# A minibinder against PqqD: review of the interface

The starting design was a 64-residue minibinder with three helices and a short strand, modelled against coenzyme PQQ synthesis protein D (PqqD) from Streptococcaceae. All structures and shifts in binding described here came from computation, not experiment.

Target sequence: MKNHFTIKGKRDFVVDKIDDEFIGYDRLDLEYYSFDDIGAEILYCISKNFSLDKIIEVIQEEYDVTYDDCKKAIVHFLEETPILHIIYANLIKSDIYLYLKPFREAL

Starting binder sequence: GPSRRFSPSAEFLEAQFGPDRAARRYPIDLAAFSGEQRAEYDRLIGSDRPDDQQAMFAFLKSLA

Modelled complex:
């Protein structure tokens, strides 16, 4: 996983690792954010427009977890992240949004 | 390297259910900035130079 990346979109969200902590910001919010290693890896995968299955595959290469547990963890992270409004267009592009509320109940 | 499901699954489950899974949120309180901090922020937020993007992360980290 790279220590510096940008989630490109309507508004770019830039992430870098400083002193063992991932920090992210964009130019429009008067907030900045910190992420743990797993959260940052999910965001990196989103920056590459990976599908949900591909993100699960990437995480399973480093962690001994089932597909279902990994999927639930990624969905939970995305639904709860304070930057959902910033990255939502990326989630539409990758079709990940279909696994989040409200759409997961229609599927 | 990957640990056993018993051990590394505990680390992954904590990441899934830990208190800060979604992210920590920190305000950028411009009103609290000194004149020097405000000038630095304004310069950095407006710049596309790679060195200034690196400086922005150091600046944000320093606000703690």
């Amino acid at each position: 996983m790279k220590n510096h990346f940008t989630i490109k979109g309507k508004r770019d969200f830039v992430v870098d690792k400083i002193d063992d902590e991932f920090i992210g910001y964009d130019r429009l919010d008067l907030e900045y954010y910190s992420f743990d290693d797993i959260g940052a890896e999910i965001l990196y995968c989103i920056s590459k427009n990976f599908s949900l299955d591909k993100i699960i595959e990437v995480i399973q290469e480093e962690y001994d977890v089932t597909y279902d547990d990994c999927k639930k963890a990624i969905v939970h992270f995305l639904e709860e992240t304070p930057i959902l409004h910033i990255i939502y267009a990326n989630l539409i592009k990758s079709d990940i949004y279909l696994y989040l509320k409200p759409f997961r109940e229609a599927l | 390297g990957p640990s056993r499901r018993f051990s590394p699954s505990a680390e992954f489950l904590e990441a899934q259910f830990g208190p800060d899974r979604a992210a920590r949120r920190y305000p950028i309180d411009l009103a609290a900035f000194s004149g020097e901090q405000r000038a630095e922020y304004d310069r950095l937020i407006g710049s596309d130079r790679p060195d200034d993007q690196q400086a922005m992360f150091a600046f944000l980290k320093s606000l703690a």

The binder's strand ran along the edge of the target's sheet, with backbone hydrogen bonds joining binder R24, Y26 and the loop residue I28 to target S34, Y32 and L30, respectively. On one side, helix 1 set F12 among target I38, Y63, V65 and A73. On the other, helix 3 laid M56, F57, L60 and K61 across the sheet's face, while helix 2 and the following loop met target R27.

Each trial altered the incumbent, the best design up to that point, and was ranked against it for predicted binding.

## The sheet face and the loop after the strand

Trial 1, Q53V/L60F, ranked lower than the starting design. In helix 3, Q53 had grazed target H4, V14 and Y25, while L60 had rested against target Y25 and Y32. The variant could not be placed reliably. A rigid ring may have fitted poorly beside the tyrosines, but either change could have been responsible.

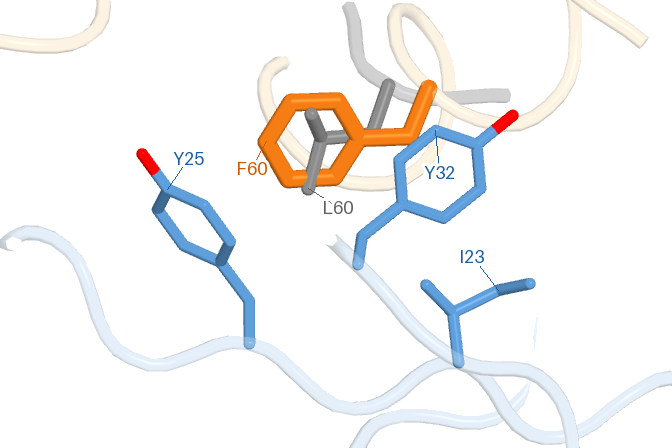
L60F beside target I23, Y25 and Y32, with the old side chain in gray, the new one in orange and target residues in blue. Here and below, any dashes link polar atoms that lie close in one sampled model; the text goes by what most predictions agree on, which may be fewer bonds.

Trial 2 made the single change I28K and also ranked lower. The isoleucine had lain against target L30, E31 and Y32 at the end of the strand pairing, and no dependable pose emerged with lysine. A flexible, charged side chain was probably a poor substitute for compact hydrophobic packing.

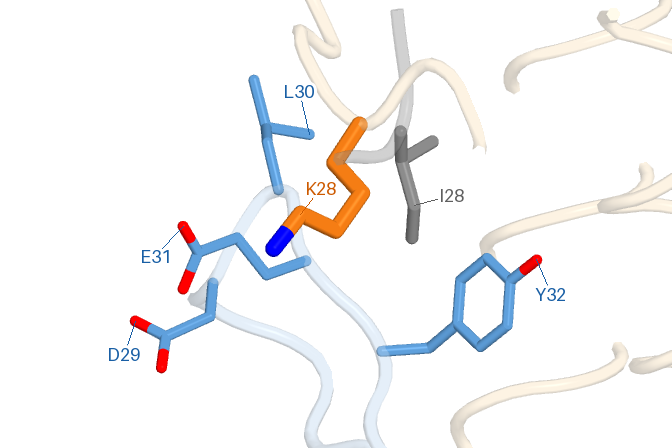
I28K, laid onto the earlier design's pose, with target D29, L30, E31 and Y32.

In trial 3, Y41F/F57K ranked lower, leaving the starting design as the incumbent. Binder Y41 in helix 2 had only brushed target L30, whereas F57 had spread over the sheet, including target V14, D16, I18, I23 and Y25. The variant's placement was uncertain. Burying a charge on this largely hydrophobic patch was a plausible cost, though the two changes were not separated.

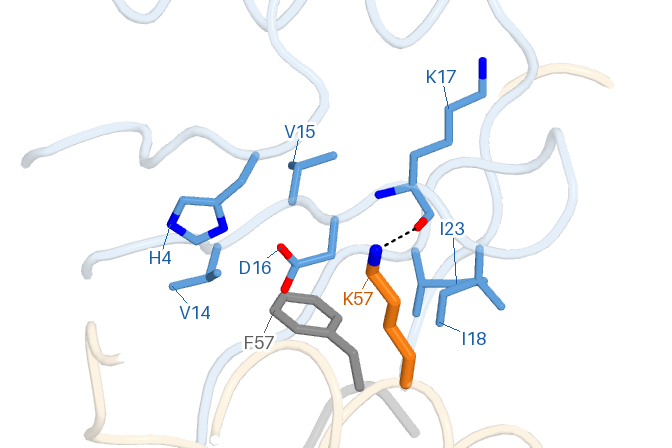
F57K with target H4, V14, V15, D16, K17, I18 and I23.

Trial 4, F57A, ranked far higher and became the incumbent. Alanine touched only target D16, I18 and I23. Elsewhere, binder Q53 gained packing and a hydrogen bond with target H4, binder R4 reached target Y63, and binder S47 lost its backbone hydrogen bond to target R27. Despite its many contacts, the phenylalanine may have been too bulky to let helix 3 settle, and limited room would also fit the lysine result.

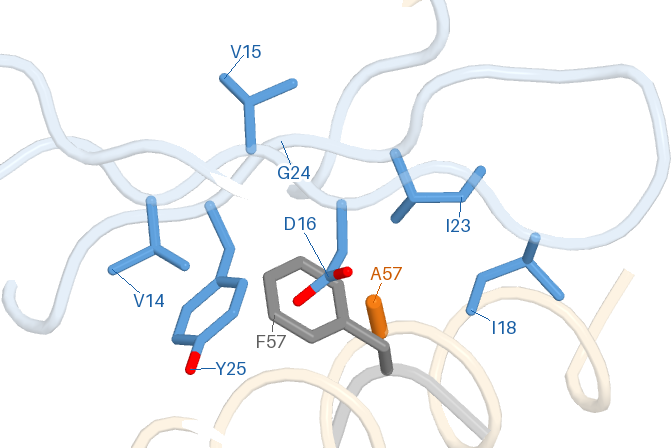
F57A among target V14, V15, D16, I18, I23, G24 and Y25.

## The binder's loops and flanking helices

Trial 5 added F6Y to the F57A design and ranked about level with it, so the change was not kept. F6, in the loop before helix 1, had leaned on target Y63, but tyrosine found no lasting partner. Binder R4 also left Y63, while the S47 bond to target R27 returned. This loop's packing on Y63 therefore seemed to contribute little.

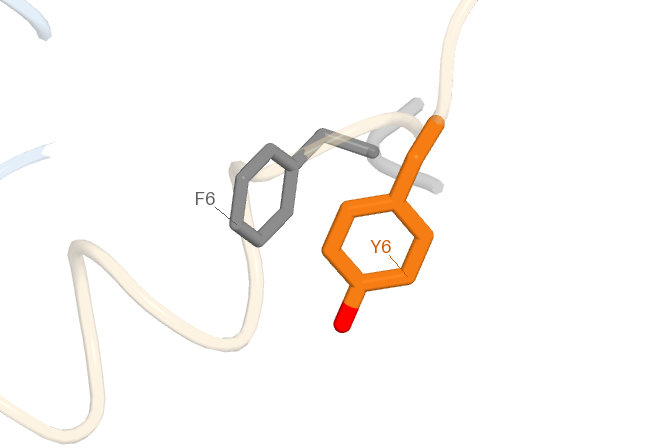
F6Y, with the old binder laid onto the new pose and no target residue near enough to draw.

With I28Y/I45E, trial 6 ranked far lower. Binder I28 had covered target L30 through Y32, and I45 in helix 2 had sat against target Y25 and R27. No trustworthy pose remained to examine. Both changes removed a branched hydrophobic side chain from the interface, and either may have done the damage.

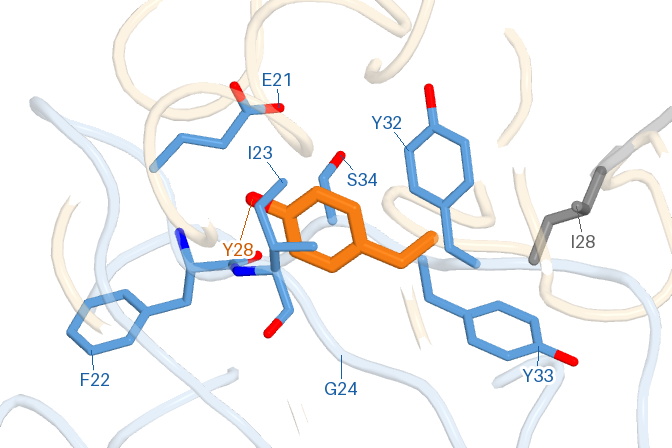
I28Y, laid onto the earlier design's pose, with target E21, F22, I23, G24, Y32, Y33 and S34.

Trial 7, L13R/K61R, left the ranking essentially unchanged. In helix 1, arginine gave up the contact L13 had made with target A73. In helix 3, R61 kept the lysine's salt bridge to target E21 and added one to D19, but lost its hydrogen bond to the backbone of target I18. The effects may have cancelled or both been small, and neither change was retained.

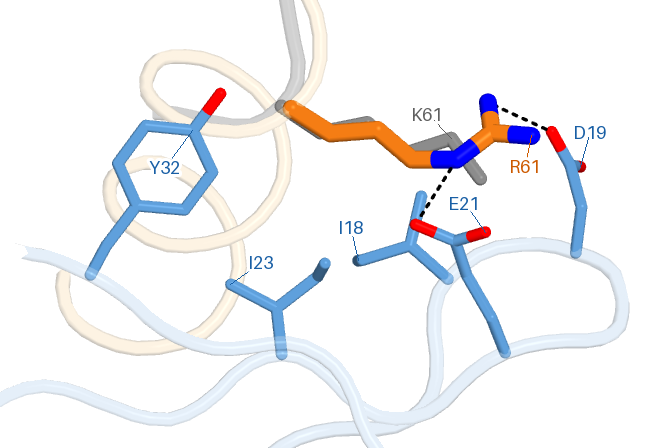
K61R near target I18, D19, E21, I23 and Y32.

I28W, alone in trial 8, ranked far lower. Tryptophan preserved the backbone bond to target L30 and the packing on L30 and E31, but no longer touched Y32. New backbone hydrogen bonds from binder F6 to target D64 and binder F17 to target H76 did not compensate. With the lysine and tyrosine variants, this suggested that position 28 suited a compact aliphatic side chain.

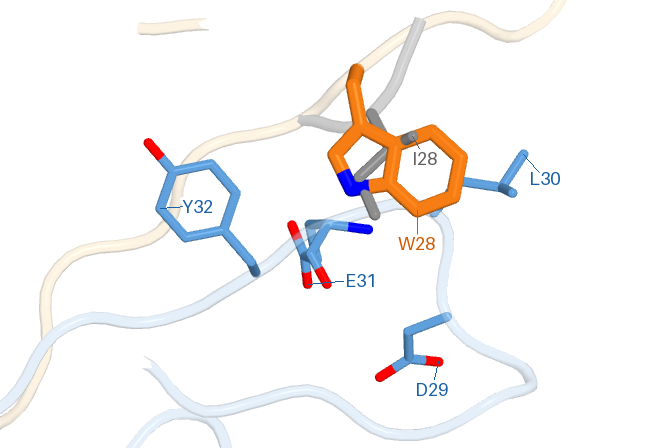
I28W alongside target D29, L30, E31 and Y32.

## The paired strand and its surroundings

Trial 9 combined Y26I/Q53L and ranked far below the incumbent. On the strand, I26 kept the backbone bond and packing with target Y32 and also touched Y33. In helix 3, L53 stayed against target H4 and V14 and gained a backbone bond to Y25, but lacked glutamine's hydrogen bond to H4. Binder I45 also lost target Y25, and binder Q54 its backbone bond to target D16. Losing either the aromatic ring at 26 or the amide at 53 could have explained the drop.

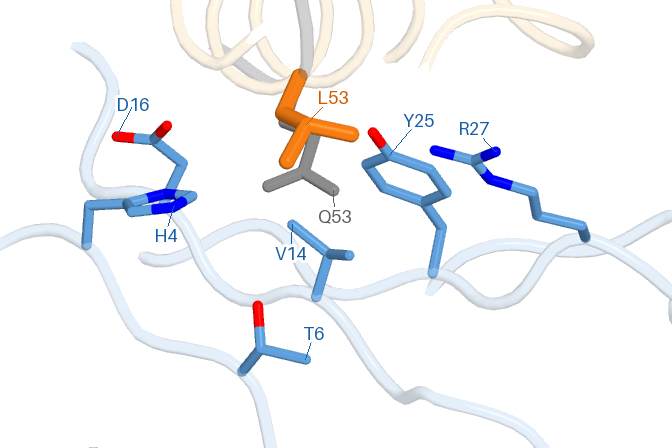
Q53L with target H4, T6, V14, D16, Y25 and R27.

R25Q/D48E ranked about the same in trial 10 and was not adopted. On the strand, Q25 replaced a salt bridge to target E31 with a hydrogen bond, kept the packing on E31 and Y33, and reached P82. In the loop after helix 2, E48 lost the aspartate's salt bridge to target R27. Neither ion pair appeared essential, as is common where water competes for surface charges.

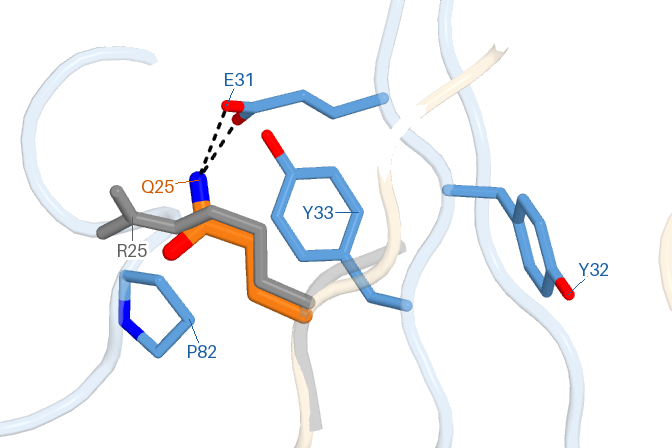
R25Q next to target E31, Y32, Y33 and P82.

## Along helices 3 and 1

Trial 11, L63F, ranked lower. Near the end of helix 3, both leucine and phenylalanine made only glancing contact with target Y32, and binder S47 regained its bond to target R27. These contacts did not explain the decline.

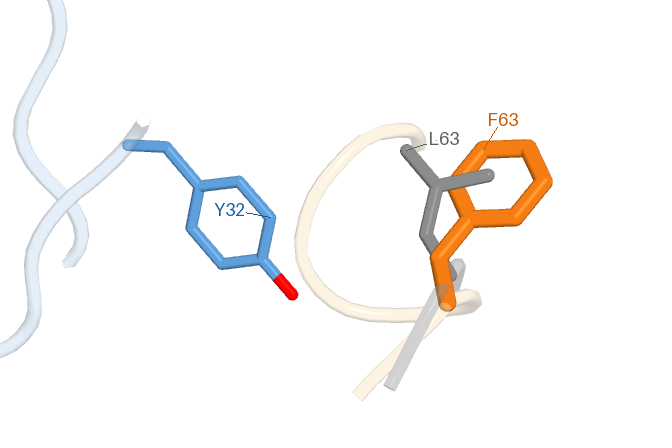
L63F and target Y32.

In trial 12, Q53W/A64Y ranked far lower. Tryptophan lay against target H4 and V14 without the hydrogen bond to H4, and binder Q54 again lost its backbone bond to target D16. At the binder's C terminus, tyrosine packed against target Y32, which alanine had scarcely reached. The losses shared with trial 9 pointed toward position 53, although neither trial isolated it.

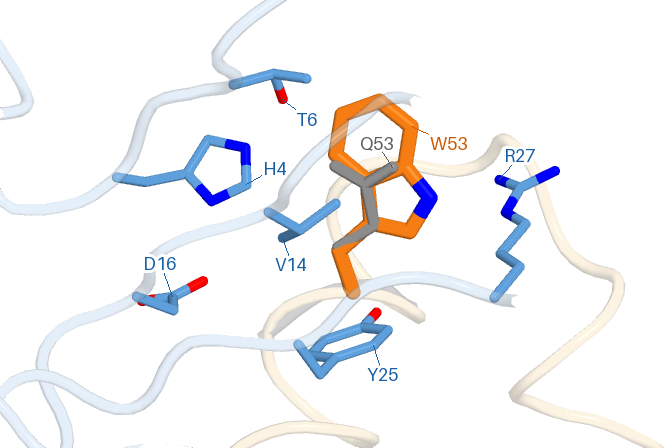
Q53W among target H4, T6, V14, D16, Y25 and R27.

Trial 13, S9T/R21K, ranked on a par with the incumbent, which stayed in place. Threonine in helix 1 kept serine's contact with target D69 and added V65, while lysine in the following loop lost arginine's salt bridge to target D36. A small packing gain may have offset that loss, or neither mattered much.

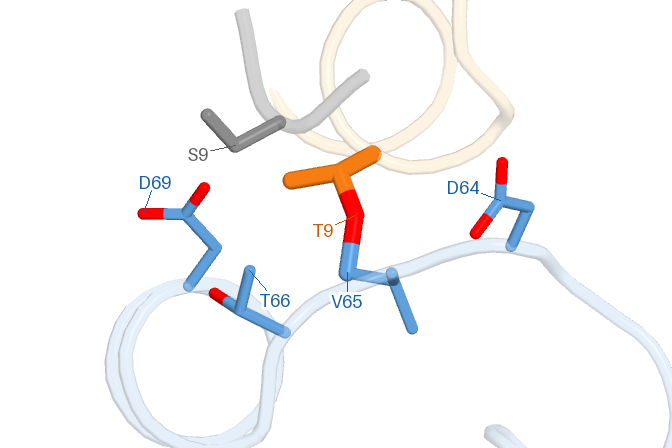
S9T beside target D64, V65, T66 and D69.

Q54E made no appreciable difference to the ranking in trial 14 and was set aside. This helix 3 residue stopped packing against target D16 but kept its backbone hydrogen bond to it. That bond needs no particular side chain, which may be why an acid was tolerated near the aspartate.

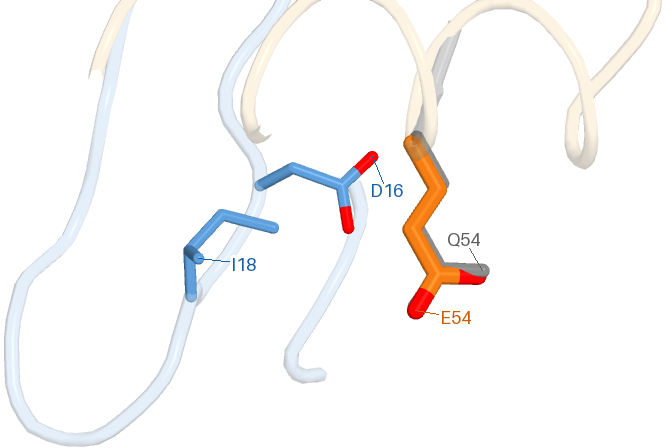
Q54E with target D16 and I18.

Trial 15, M56V, ranked far lower. Methionine had extended from helix 3 to target Y25, and with valine the binder had no well-defined pose. Valine is shorter, and its β-branching is less favorable in a helix, so it may have fallen short of the tyrosine, unsettled the helix, or both.

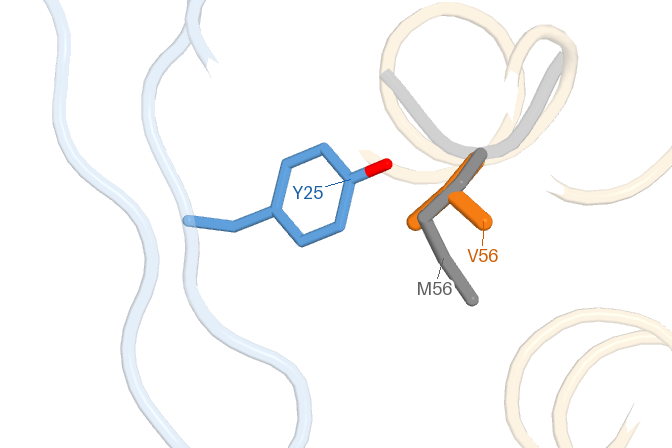
M56V and target Y25.

Trial 16, A15H/A64Q, ranked higher and became the incumbent. In helix 1, A15 had had no consistent partner, whereas histidine hydrogen-bonded to target D36 and packed against I38. At the C terminus, glutamine made fuller contact with target Y32. Binder L60 also gained target I23, K61 gained target D19, and the S47 bond to target R27 returned. Both changes plausibly extended the rim of the interface, and neither could be credited alone.

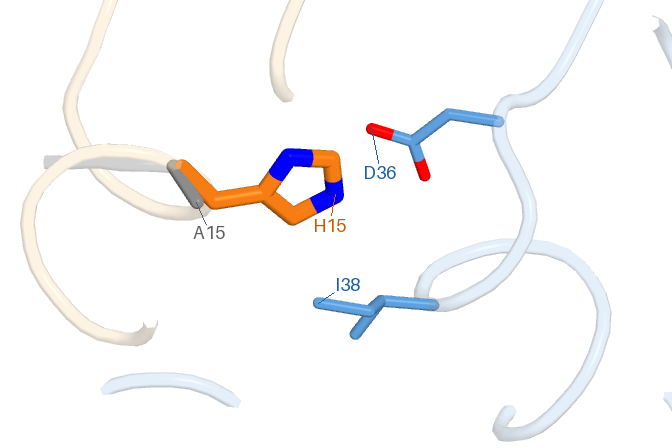
A15H near target D36 and I38.

## What the target asked of a binder

The best design overall carried A15H/F57A/A64Q. It ranked far higher than the start in predicted binding, and its interface was modelled with confidence.

Final binder sequence: GPSRRFSPSAEFLEHQFGPDRAARRYPIDLAAFSGEQRAEYDRLIGSDRPDDQQAMAAFLKSLQ

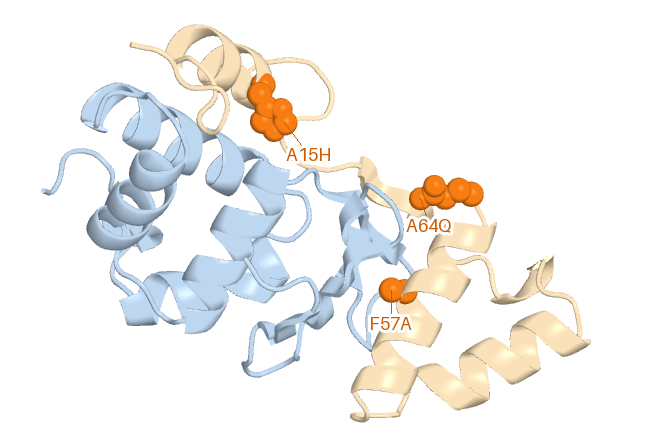
The whole final complex, with the target in pale blue, the binder in pale orange and the side chains of A15H/F57A/A64Q as orange spheres.

The predictions favored a binder that paired its backbone with target L30, Y32 and S34 and fitted a helix closely over the sheet. Single changes gave the firmest guidance: a small residue at binder position 57, compact isoleucine at 28, long, flexible methionine at 56, and leucine over phenylalanine at 63. Paired changes gave weaker support for keeping the hydrogen-bonding Q53, aromatic Y26 and aliphatic I45 and L60, and for adding polar H15 and Q64 together at the rim. Binder F12 sat among the target's helices in both the starting and final designs but was never varied.

The predictions disfavored lysine or tryptophan at 28, valine at 56 and bulk at 57, and every variant that replaced Q53 with a hydrophobic residue or added an aromatic ring to helix 3 ranked lower. Variants that gained or lost salt bridges at binder positions 21, 25, 48 and 61 hardly moved, suggesting that side-chain fit against the sheet mattered more than charge pairing around it.